The target is the bacterial chemotaxis protein CheW.

Target sequence: MCPTSSDADANPPNGTPPSPKHTKEDNTMTTITQPTETTTATEMNTDKYLVFQIGNETYGVPLLQVQEIRTYTPATRVPNAPDYVLGVINLRGNIIAVIDARTRFGLPPLPDEESTVVVVAQVNDKTFGLRLDSVSDVMDIPLEQVQPTPPIASEATQRFLNGMVQVGERVVILLNLREIFDIDALSQLAA

Starting minibinder sequence: DEEEDDDDEEYYRKLRRVLYAFYKYKYERNGGGDDDDDDEEIAEYVEEKSKEFLEAYRRRKAA

The two are predicted to dock like this:
């Protein structure tokens, strides 16, 4: 019997990277109480983020979550989907939903004729597209410097934000893609 | 068309920089070990993808 199924796995699974879980159990010597940390690569614990525009504001998401960056093409509409869902597109044989970021934030959407960008991202093993105005940069974000977002006029959009950070002269607002994509609601619709 | 060439160039340059950074990141995480030849292939792929974006961008401005 050959355990060949594990033979090509060079990257971690789609699941979360192993966050070192400090177990509260002290009675064994090291039951993985300490994470398996290799040598520290960066003292500031930075991650790369894709930085982009929605309206007049600058946002970012972890680059690890991004699978593809594409030009926007009109999506195929889906009946009974929420209004922030533009439709579906075919990505290499897979049908994924495309979310309009402007509509998700309560902003006027851009016309379908506008050449905008779709970022294809994966969250919780689900893949979605996010239509943005444009992409701006790839930045290293010092995670220790992330601060809570200040109160925003709309409580509805606060849950889409994971914080903010100043990098150089720019302020980047970090998005919570799980809330943006509303994965639970969309999954129940498709079921 | 000449006035839009400057805007097109800035859009294209910014886009290429973003795409290159993105594809190099993905390549390195997939265990890419060949640096020089791989960088050239990444740049060629970025060039191809950037043309798709530029064509769409120009269609938008013409509409």
């Amino acid at each position: 019997m050959c355990p060949t199924s594990s033979d090509a796995d060079a990257n971690p699974p789609n699941g979360t990277p192993p966050s070192p879980k400090h177990t509260k159990e002290d009675n064994t010597m090291t039951t993985i109480t300490q994470p398996t940390e290799t040598t520290t690569a960066t003292e500031m614990n930075t991650d790369k983020y894709l930085v982009f525009q929605i309206g007049n504001e600058t946002y970012g998401v972890p680059l690890l979550q991004v699978q593809e960056i594409r030009t926007y093409t009109p999506a195929t509409r889906v009946p009974n989907a929420p209004d922030y869902v533009l439709g579906v597109i075919n990505l290499r044989g897979n049908i994924i939903a495309v979310i309009d970021a402007r509509t998700r934030f309560g902003l006027p959407p851009l016309p379908d004729e506008e050449s905008t960008v779709v970022v294809v991202a994966q969250v919780n093993d689900k893949t979605f597209g996010l239509r943005l105005d444009s992409v701006s940069d790839v930045m290293d974000i010092p995670l220790e410097q992330v601060q809570p977002t200040p109160p925003i006029a709309s409580e509805a959009t606060q849950r889409f934000l994971n914080g903010m950070v100043q990098v150089g002269e720019r302020v980047v607002i970090l998005l919570n893609l799980r809330e943006i994509f509303d994965i639970d609601a969309l999954s129940q619709l498709a079921a | 068309d000449e006035e839009e060439d400057d805007d097109d160039e800035e859009y294209y340059r910014k886009l290429r920089r973003v795409l290159y950074a993105f594809y190099k990141y993905k390549y390195e995480r997939n265990g890419g070990g060949d640096d020089d030849d791989d960088d050239e292939e990444i740049a060629e792929y970025v060039e191809e993808k950037s043309k798709e974006f530029l064509e769409a961008y120009r269609r938008r401005k013409a509409a």

All structures and binding outcomes here are computed predictions rather than measurements.

Problem 1. With the starting design as the reference, what do the binder replacements Arg17→Glu, Phe22→Tyr and Lys26→Ile do?

Solution. Predicted affinity is lower. Tyr22 keeps most of the old ring's packing and adds hydrogen bonds to the backbone of target Val66, Gln67 and Glu68. However, Ile26 cannot make lysine's hydrogen bond to the Val66 backbone, and Glu17 loses a light touch on target Ser136 and Asp137. Added hydrogen bonds do not guarantee a net gain.

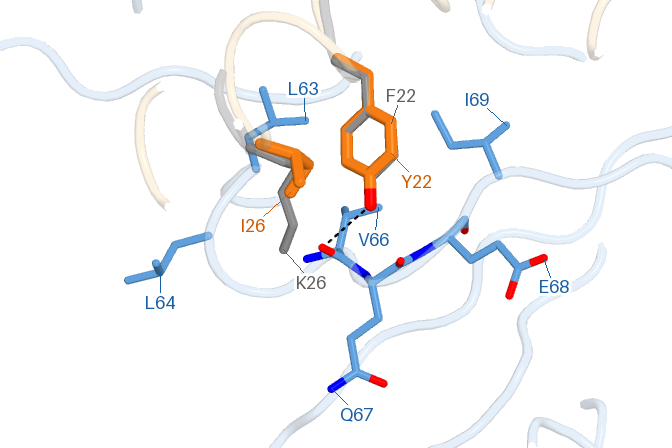
Phe22→Tyr and Lys26→Ile beside target Val66, Gln67 and Glu68, with old side chains gray, new ones orange and target residues blue. Here and below, any dashes link polar atoms that lie close in one sampled model; some don't hold up in repeat predictions, and the text doesn't count them.

Problem 2. How does the binder fare with Val18→Thr, Ala21→Val and Tyr25→Lys?

Solution. It is a far poorer predicted binder. In the reference, Val18 rests on target Val135, Ser136 and Asp137, Ala21 on target Val138, and Tyr25 on target Lys48, Leu63 and Leu64. The variant cannot be placed reliably, so contacts cannot show which replacement is responsible.

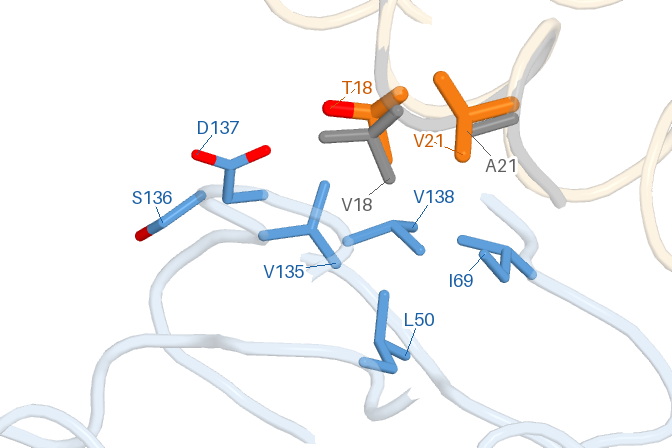
Val18→Thr and Ala21→Val, overlaid on the reference pose near target Val135 to Val138.

Problem 3. What follows from Val18→Ser, Leu19→His and Phe53→Met in the binder?

Solution. The combination is computed to be unfavorable. In a shifted pose, binder Ser18, His19 and Arg17 gain hydrogen bonds to the target backbone, but Met53 loses phenylalanine's packing against target Ile69 and Val117. The polar gains may not repay the lost hydrophobic contact, since polar groups must shed water to pair up.

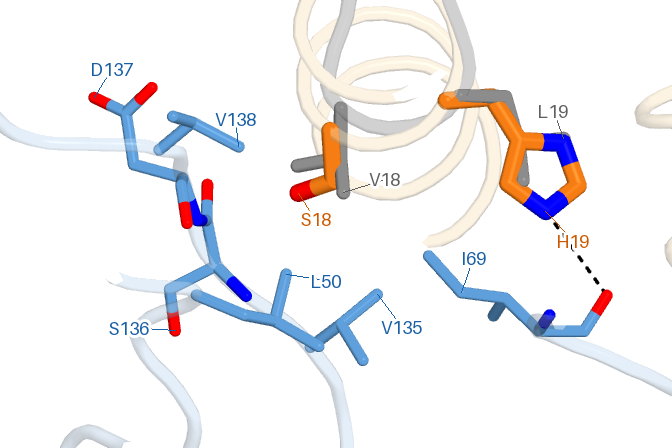
Val18→Ser and Leu19→His with target Ile69, Val135, Ser136 and Asp137.

Problem 4. How does a binder with Lys26→Gln, Lys51→Arg and Tyr57→Arg compare?

Solution. Predicted affinity is higher, and this design becomes the reference. Gln26 gives up lysine's hydrogen bond and only grazes target Val66 and Gln67. Arg57 loses tyrosine's faint contact with target Ser115, and position 51 has no lasting contact before or after. These contacts do not explain the gain.

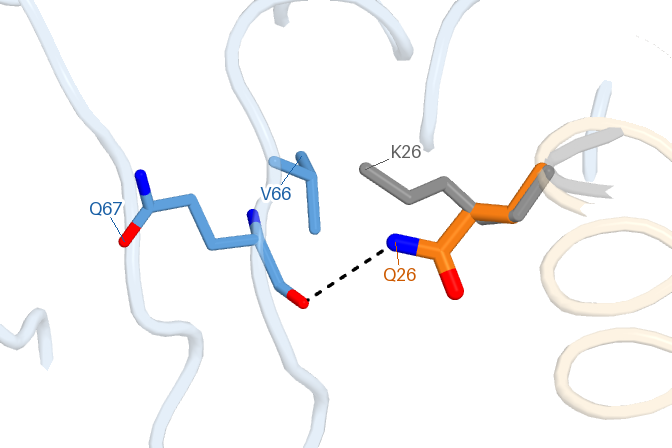
Lys26→Gln near target Val66 and Gln67, with the earlier binder overlaid on the new pose.

Problem 5. What happens when the binder takes Phe22→Val, Phe53→Ile and Arg60→Asp?

Solution. Predicted affinity is much lower. Phe22 spans target Leu63 and Val66 through Ile69, whereas valine reaches only Leu63. Ile53 merely brushes the target, and Asp60 loses arginine's hydrogen bonds to the backbone of target Tyr72 and Ser115. The binder shifts and its Gln26 gains a hydrogen bond, but the shorter side chains probably leave too much surface uncovered.

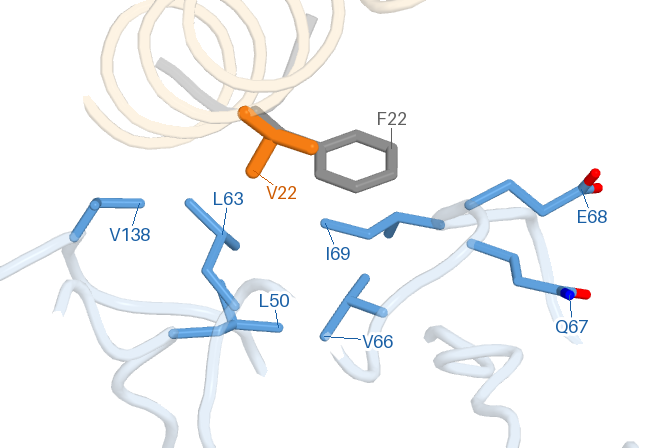
Phe22→Val with target Leu63 and Val66 to Ile69.

Problem 6. What is the effect of binder replacements Leu19→Ala, Gln26→Lys and Arg57→Lys?

Solution. They are computed to be strongly unfavorable. Lys26 restores its hydrogen bond to the backbone of target Val66, and position 57 stays out of steady contact. Ala19, however, no longer reaches target Ile69, making the loss of leucine's hydrophobic packing a plausible cause.

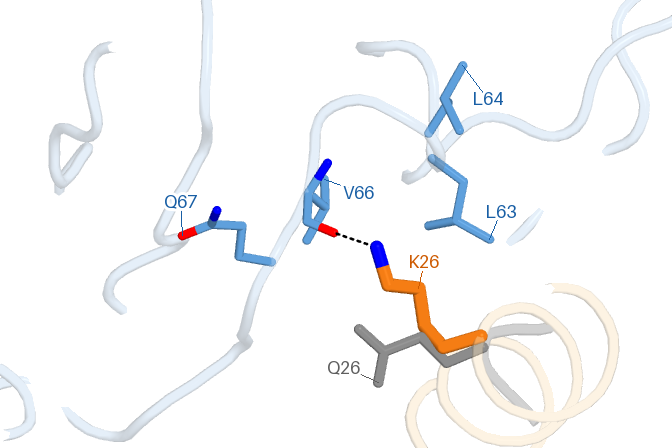
Gln26→Lys beside target Leu63, Leu64, Val66 and Gln67.

Problem 7. Do Tyr25→Met, Gln26→Phe and Arg60→Trp help or hurt the binder?

Solution. The result is a much poorer predicted binder. Met25 holds target Leu63 and Leu64 but loses Lys48, and Phe26 finds no stable partner. Trp60 lies against target Glu113 through Ser115 without arginine's hydrogen bonds. As the pose moves, binder Val18 also leaves target Ser136. Hydrophobic bulk seems a poor substitute for hydrogen bonding at the polar loop around Ser115.

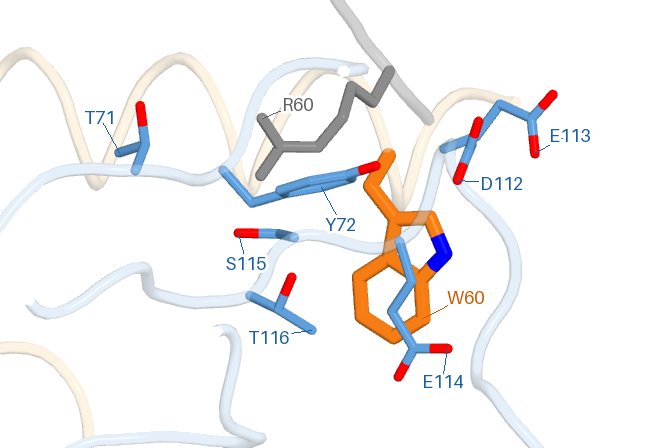
Arg60→Trp with target Tyr72 and Asp112 to Thr116.

Problem 8. Where do Lys14→Arg, Asn30→Ala and Val46→Ala leave the binder?

Solution. It is a better predicted binder and becomes the reference. Lys14 only skims the target, while Arg14 hydrogen-bonds to the backbone of target Val135 and packs against Ser136. Its long, branching hydrogen-bond donor may suit this strand, though the trial does not isolate it. Ala30 grazes target Pro20 and Thr23, and Ala46 makes no steady contact. In the shifted pose, binder Arg60 gains packing on target Ser115, while binder Val18 loses Ser136.

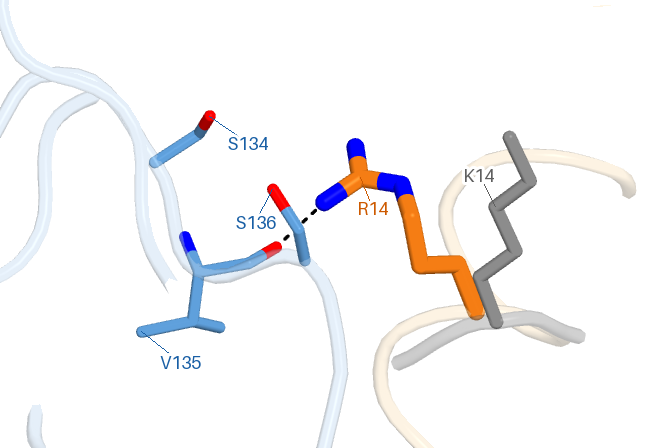
Lys14→Arg near target Val135 and Ser136, with the earlier binder overlaid on the new pose.

Problem 9. What do binder replacements Arg14→Asn, Phe22→Thr and Tyr27→Phe bring?

Solution. They give lower predicted affinity. The pose shifts, Asn14 bonds to the target backbone at Ser136 instead of Val135, and binder Gln26 gains a hydrogen bond. Phe27 keeps tyrosine's contact with target Pro20. Thr22, like valine before it, reaches only target Leu63, suggesting that a short, branched side chain underfills this site.

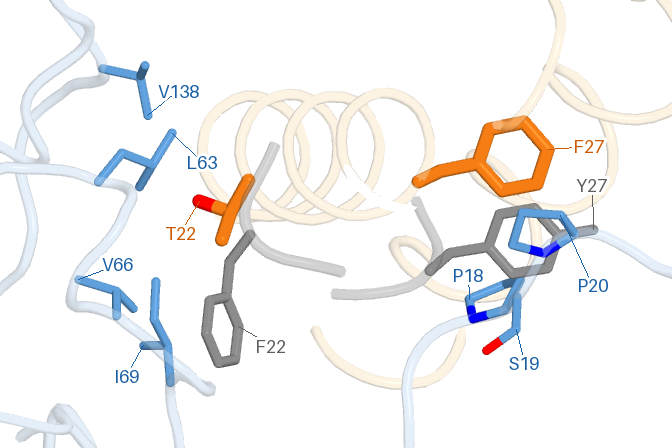
Phe22→Thr and Tyr27→Phe with target Pro20, Leu63, Val66 and Ile69.

Problem 10. How does the binder respond to Leu15→Pro, Tyr25→His, Glu28→Asp and Asp34→Arg?

Solution. This set is computed to be unfavorable. His25 keeps tyrosine's partners, positions 28 and 34 have no lasting contacts, and new packing appears at target Pro18 through Pro20. Pro15 loses only a light touch on target Val135, so contacts explain little. Proline lacks a backbone NH and may destabilize the binder's first helix.

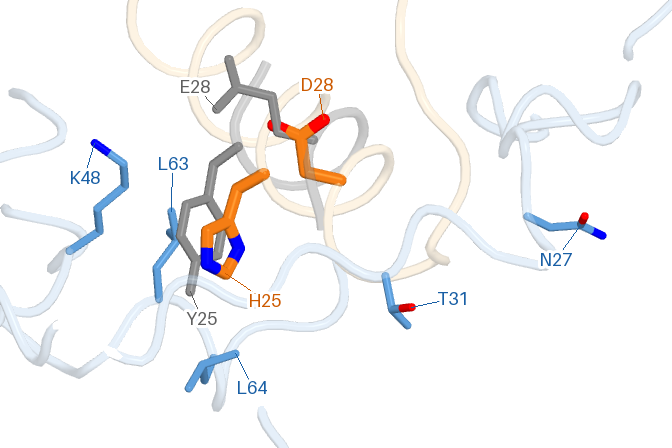
Tyr25→His and Glu28→Asp with target Lys48, Leu63 and Leu64.

Problem 11. What results from Asp1→Met, Phe22→Leu, Ala43→Met and Ala63→Gln in the binder?

Solution. The combination is computed to be favorable and becomes the reference. Leu22 retains packing against target Leu63, Val66, Glu68 and Ile69, dropping Gln67. The pose adjusts, and binder Arg17 and Gln26 gain hydrogen bonds to the backbone of target Ser136 and Val66, respectively. Leucine may fill the site while letting the helix settle better, although the other replacements could contribute despite making no steady contact.

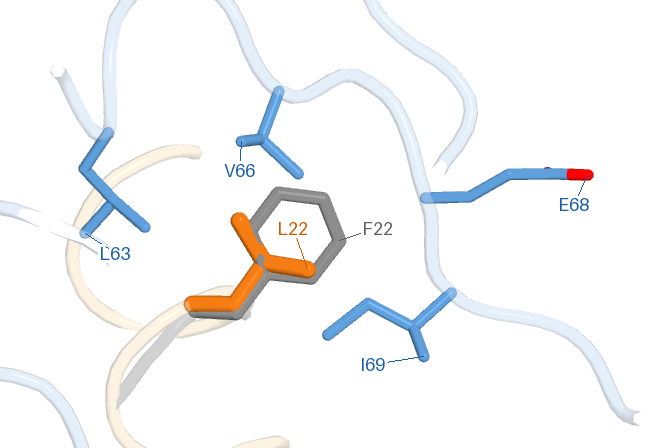
Phe22→Leu among target Leu63, Val66, Glu68 and Ile69, with the earlier binder overlaid on the new pose.

Problem 12. How do Tyr25→Leu, Tyr27→Gln, Gly33→Tyr and Phe53→Asn affect the binder?

Solution. They yield a poorer predicted binder. Asn53 hydrogen-bonds to target Thr71 but abandons Ile69 and Val117, while Leu25 loses target Lys48. Positions 27 and 33 stay off the interface. The shifted pose rearranges packing at binder Val18 and Leu22 and breaks the bond from Gln26 to target Val66. Again, polar contacts appear not to make up for aromatic packing.

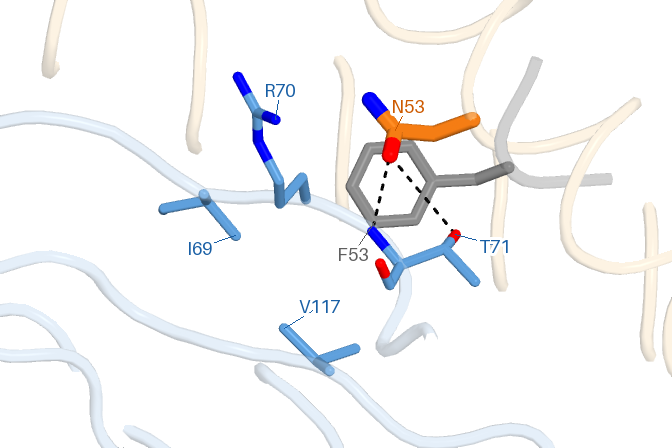
Phe53→Asn with target Ile69, Arg70, Thr71 and Val117.

Problem 13. What changes with binder replacements Ala21→Glu, Leu22→Glu and Gly33→Pro?

Solution. Predicted affinity is far lower. Glu21 still meets target Val138, and Glu22 still meets target Leu63, Val66 and Ile69, but pressing charges against these hydrophobic residues is probably costly. Pro33 has no steady partner. In the altered pose, binder Lys49 gains a salt bridge with target Glu68, while binder Arg17 loses its bond to target Ser136.

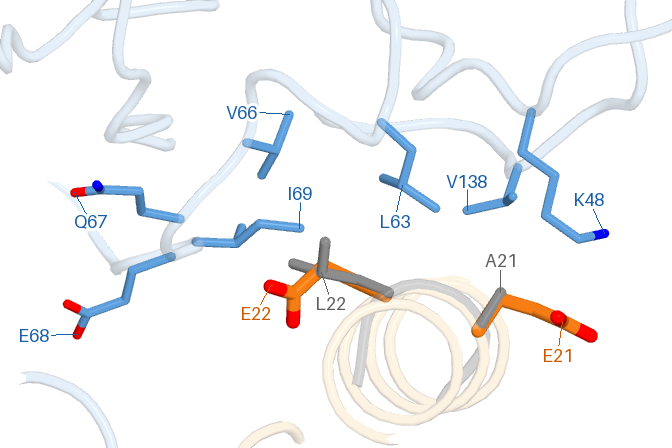
Leu22→Glu and Ala21→Glu near target Leu63, Ile69 and Val138, with the earlier binder overlaid on the new pose.

Problem 14. What if Arg14→Lys, Ala30→Asn and Arg57→Tyr restore these starting residues to the binder?

Solution. The reversal is computed to be unfavorable. In the current reference, Arg14 packs against target Ser136 and Arg57 against target Ser115. After the pose shifts, Lys14 only brushes the strand and Tyr57 has no lasting contact. Position 30 has none in either design, so the arginines seem the likelier contributors.

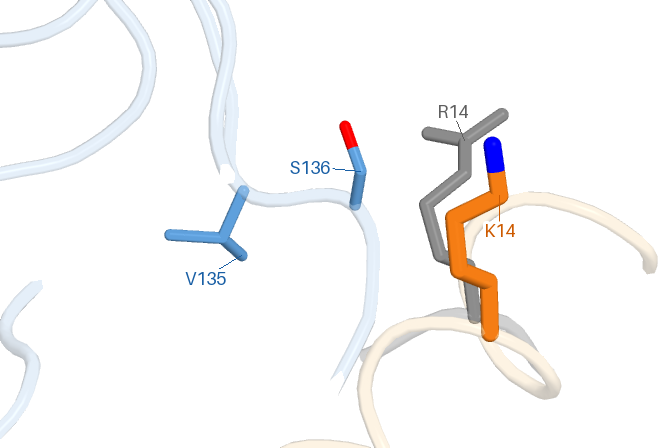
Arg14→Lys beside target Val135 and Ser136.

Problem 15. How does a binder carrying Gln26→Asn, Asp38→Tyr, Tyr45→Ala and Arg60→Leu perform?

Solution. Its predicted affinity is lower. Asn26, one carbon shorter, loses the hydrogen bonds to the backbone of target Val66 and Gln67. Leu60 packs against target Glu113 and Ser115 but cannot make arginine's bonds to the Tyr72 and Asp112 backbone. The pose moves, also breaking the bond from binder Arg17 to target Ser136. Positions 38 and 45 lie off the interface, which points to the lost bonds as a likely cause.

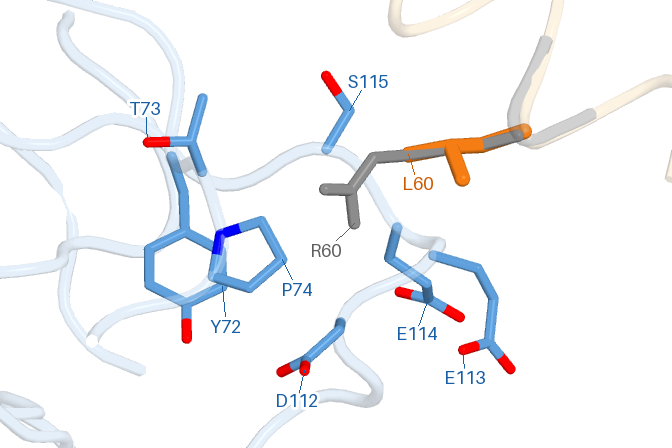
Arg60→Leu with target Tyr72 and Asp112 to Ser115.

Problem 16. What comes of Leu15→Ala, Ala21→Ser and Glu41→Pro in the binder?

Solution. The variant is a poorer predicted binder. Ala15 loses leucine's packing against target Val135, and Ser21 keeps contact with hydrophobic target Val138 but brings a polar hydroxyl. Pro41 has no steady target contact, yet may disturb the binder's second helix. Any of these could contribute.

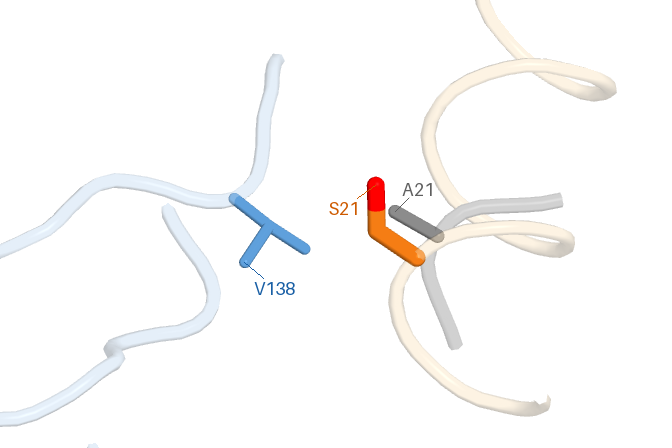
Ala21→Ser next to target Val138.

Problem 17. How do binder replacements Leu19→Ala, Tyr27→Arg, Phe53→Leu and Arg60→Glu turn out?

Solution. They are computed to be strongly unfavorable. Ala19 loses target Ile69, Leu53 only grazes target Thr71, and Glu60 loses all steady contact, perhaps repelled by target Asp112 and Glu113. Position 27 remains off the interface, and the shifted pose separates binder Val18 from target Val135. Losses along both helices probably add up.

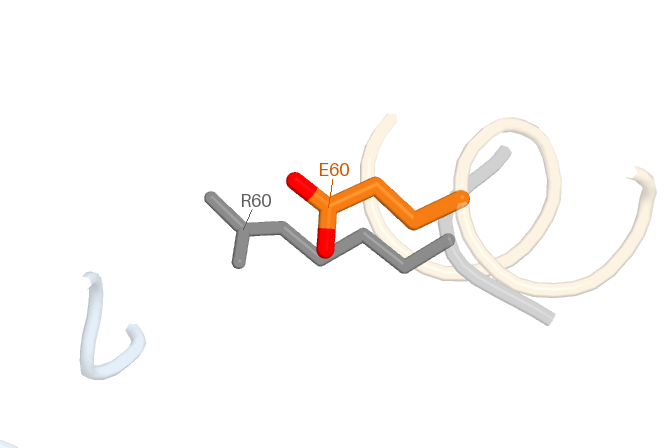
Arg60→Glu, with the earlier binder overlaid on the new pose.

The best design overall comes from trial 11, and its predicted affinity is far higher than that of the starting design. It carries Asp1→Met, Lys14→Arg, Phe22→Leu, Lys26→Gln, Asn30→Ala, Ala43→Met, Val46→Ala, Lys51→Arg, Tyr57→Arg and Ala63→Gln.

Final sequence: MEEEDDDDEEYYRRLRRVLYALYKYQYERAGGGDDDDDDEEIMEYAEEKSREFLEARRRRKAQ

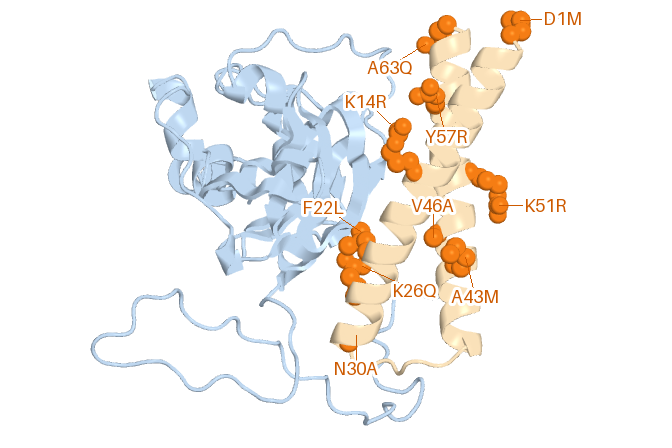
The final complex, with the target pale blue, the binder pale orange and side chains that differ from the start as orange spheres.

Against CheW, the predictions favor a hydrophobic center flanked by hydrogen bonds to the target backbone. Because replacements come in groups, each preference is an inference. On the binder's first helix, the favored pattern places Leu15 and Val18 on target Val135, Leu19 on target Ile69, and a small, nonpolar Ala21 on target Val138. Position 22 suits a hydrophobic side chain that spans target Leu63, Val66 and Ile69, with leucine in the best design, while Tyr25 covers target Lys48, Leu63 and Leu64. On the second helix, Phe53 packs against target Ile69 and Val117 as none of its tested substitutes does.

At the edges, the predictions favor long polar binder side chains: Arg14 and Arg17 beside target Ser136, with Arg17 also forming a salt bridge to Asp137; Gln26 at the backbone of target Val66 and Gln67; Arg57 against target Ser115; and Arg60 at the backbone of target Tyr72 and Asp112. They disfavor designs that trim the hydrophobic anchors until contacts vanish, trade packing for polar bonds, place acidic residues at binder positions 21, 22 or 60, or put proline inside a helix.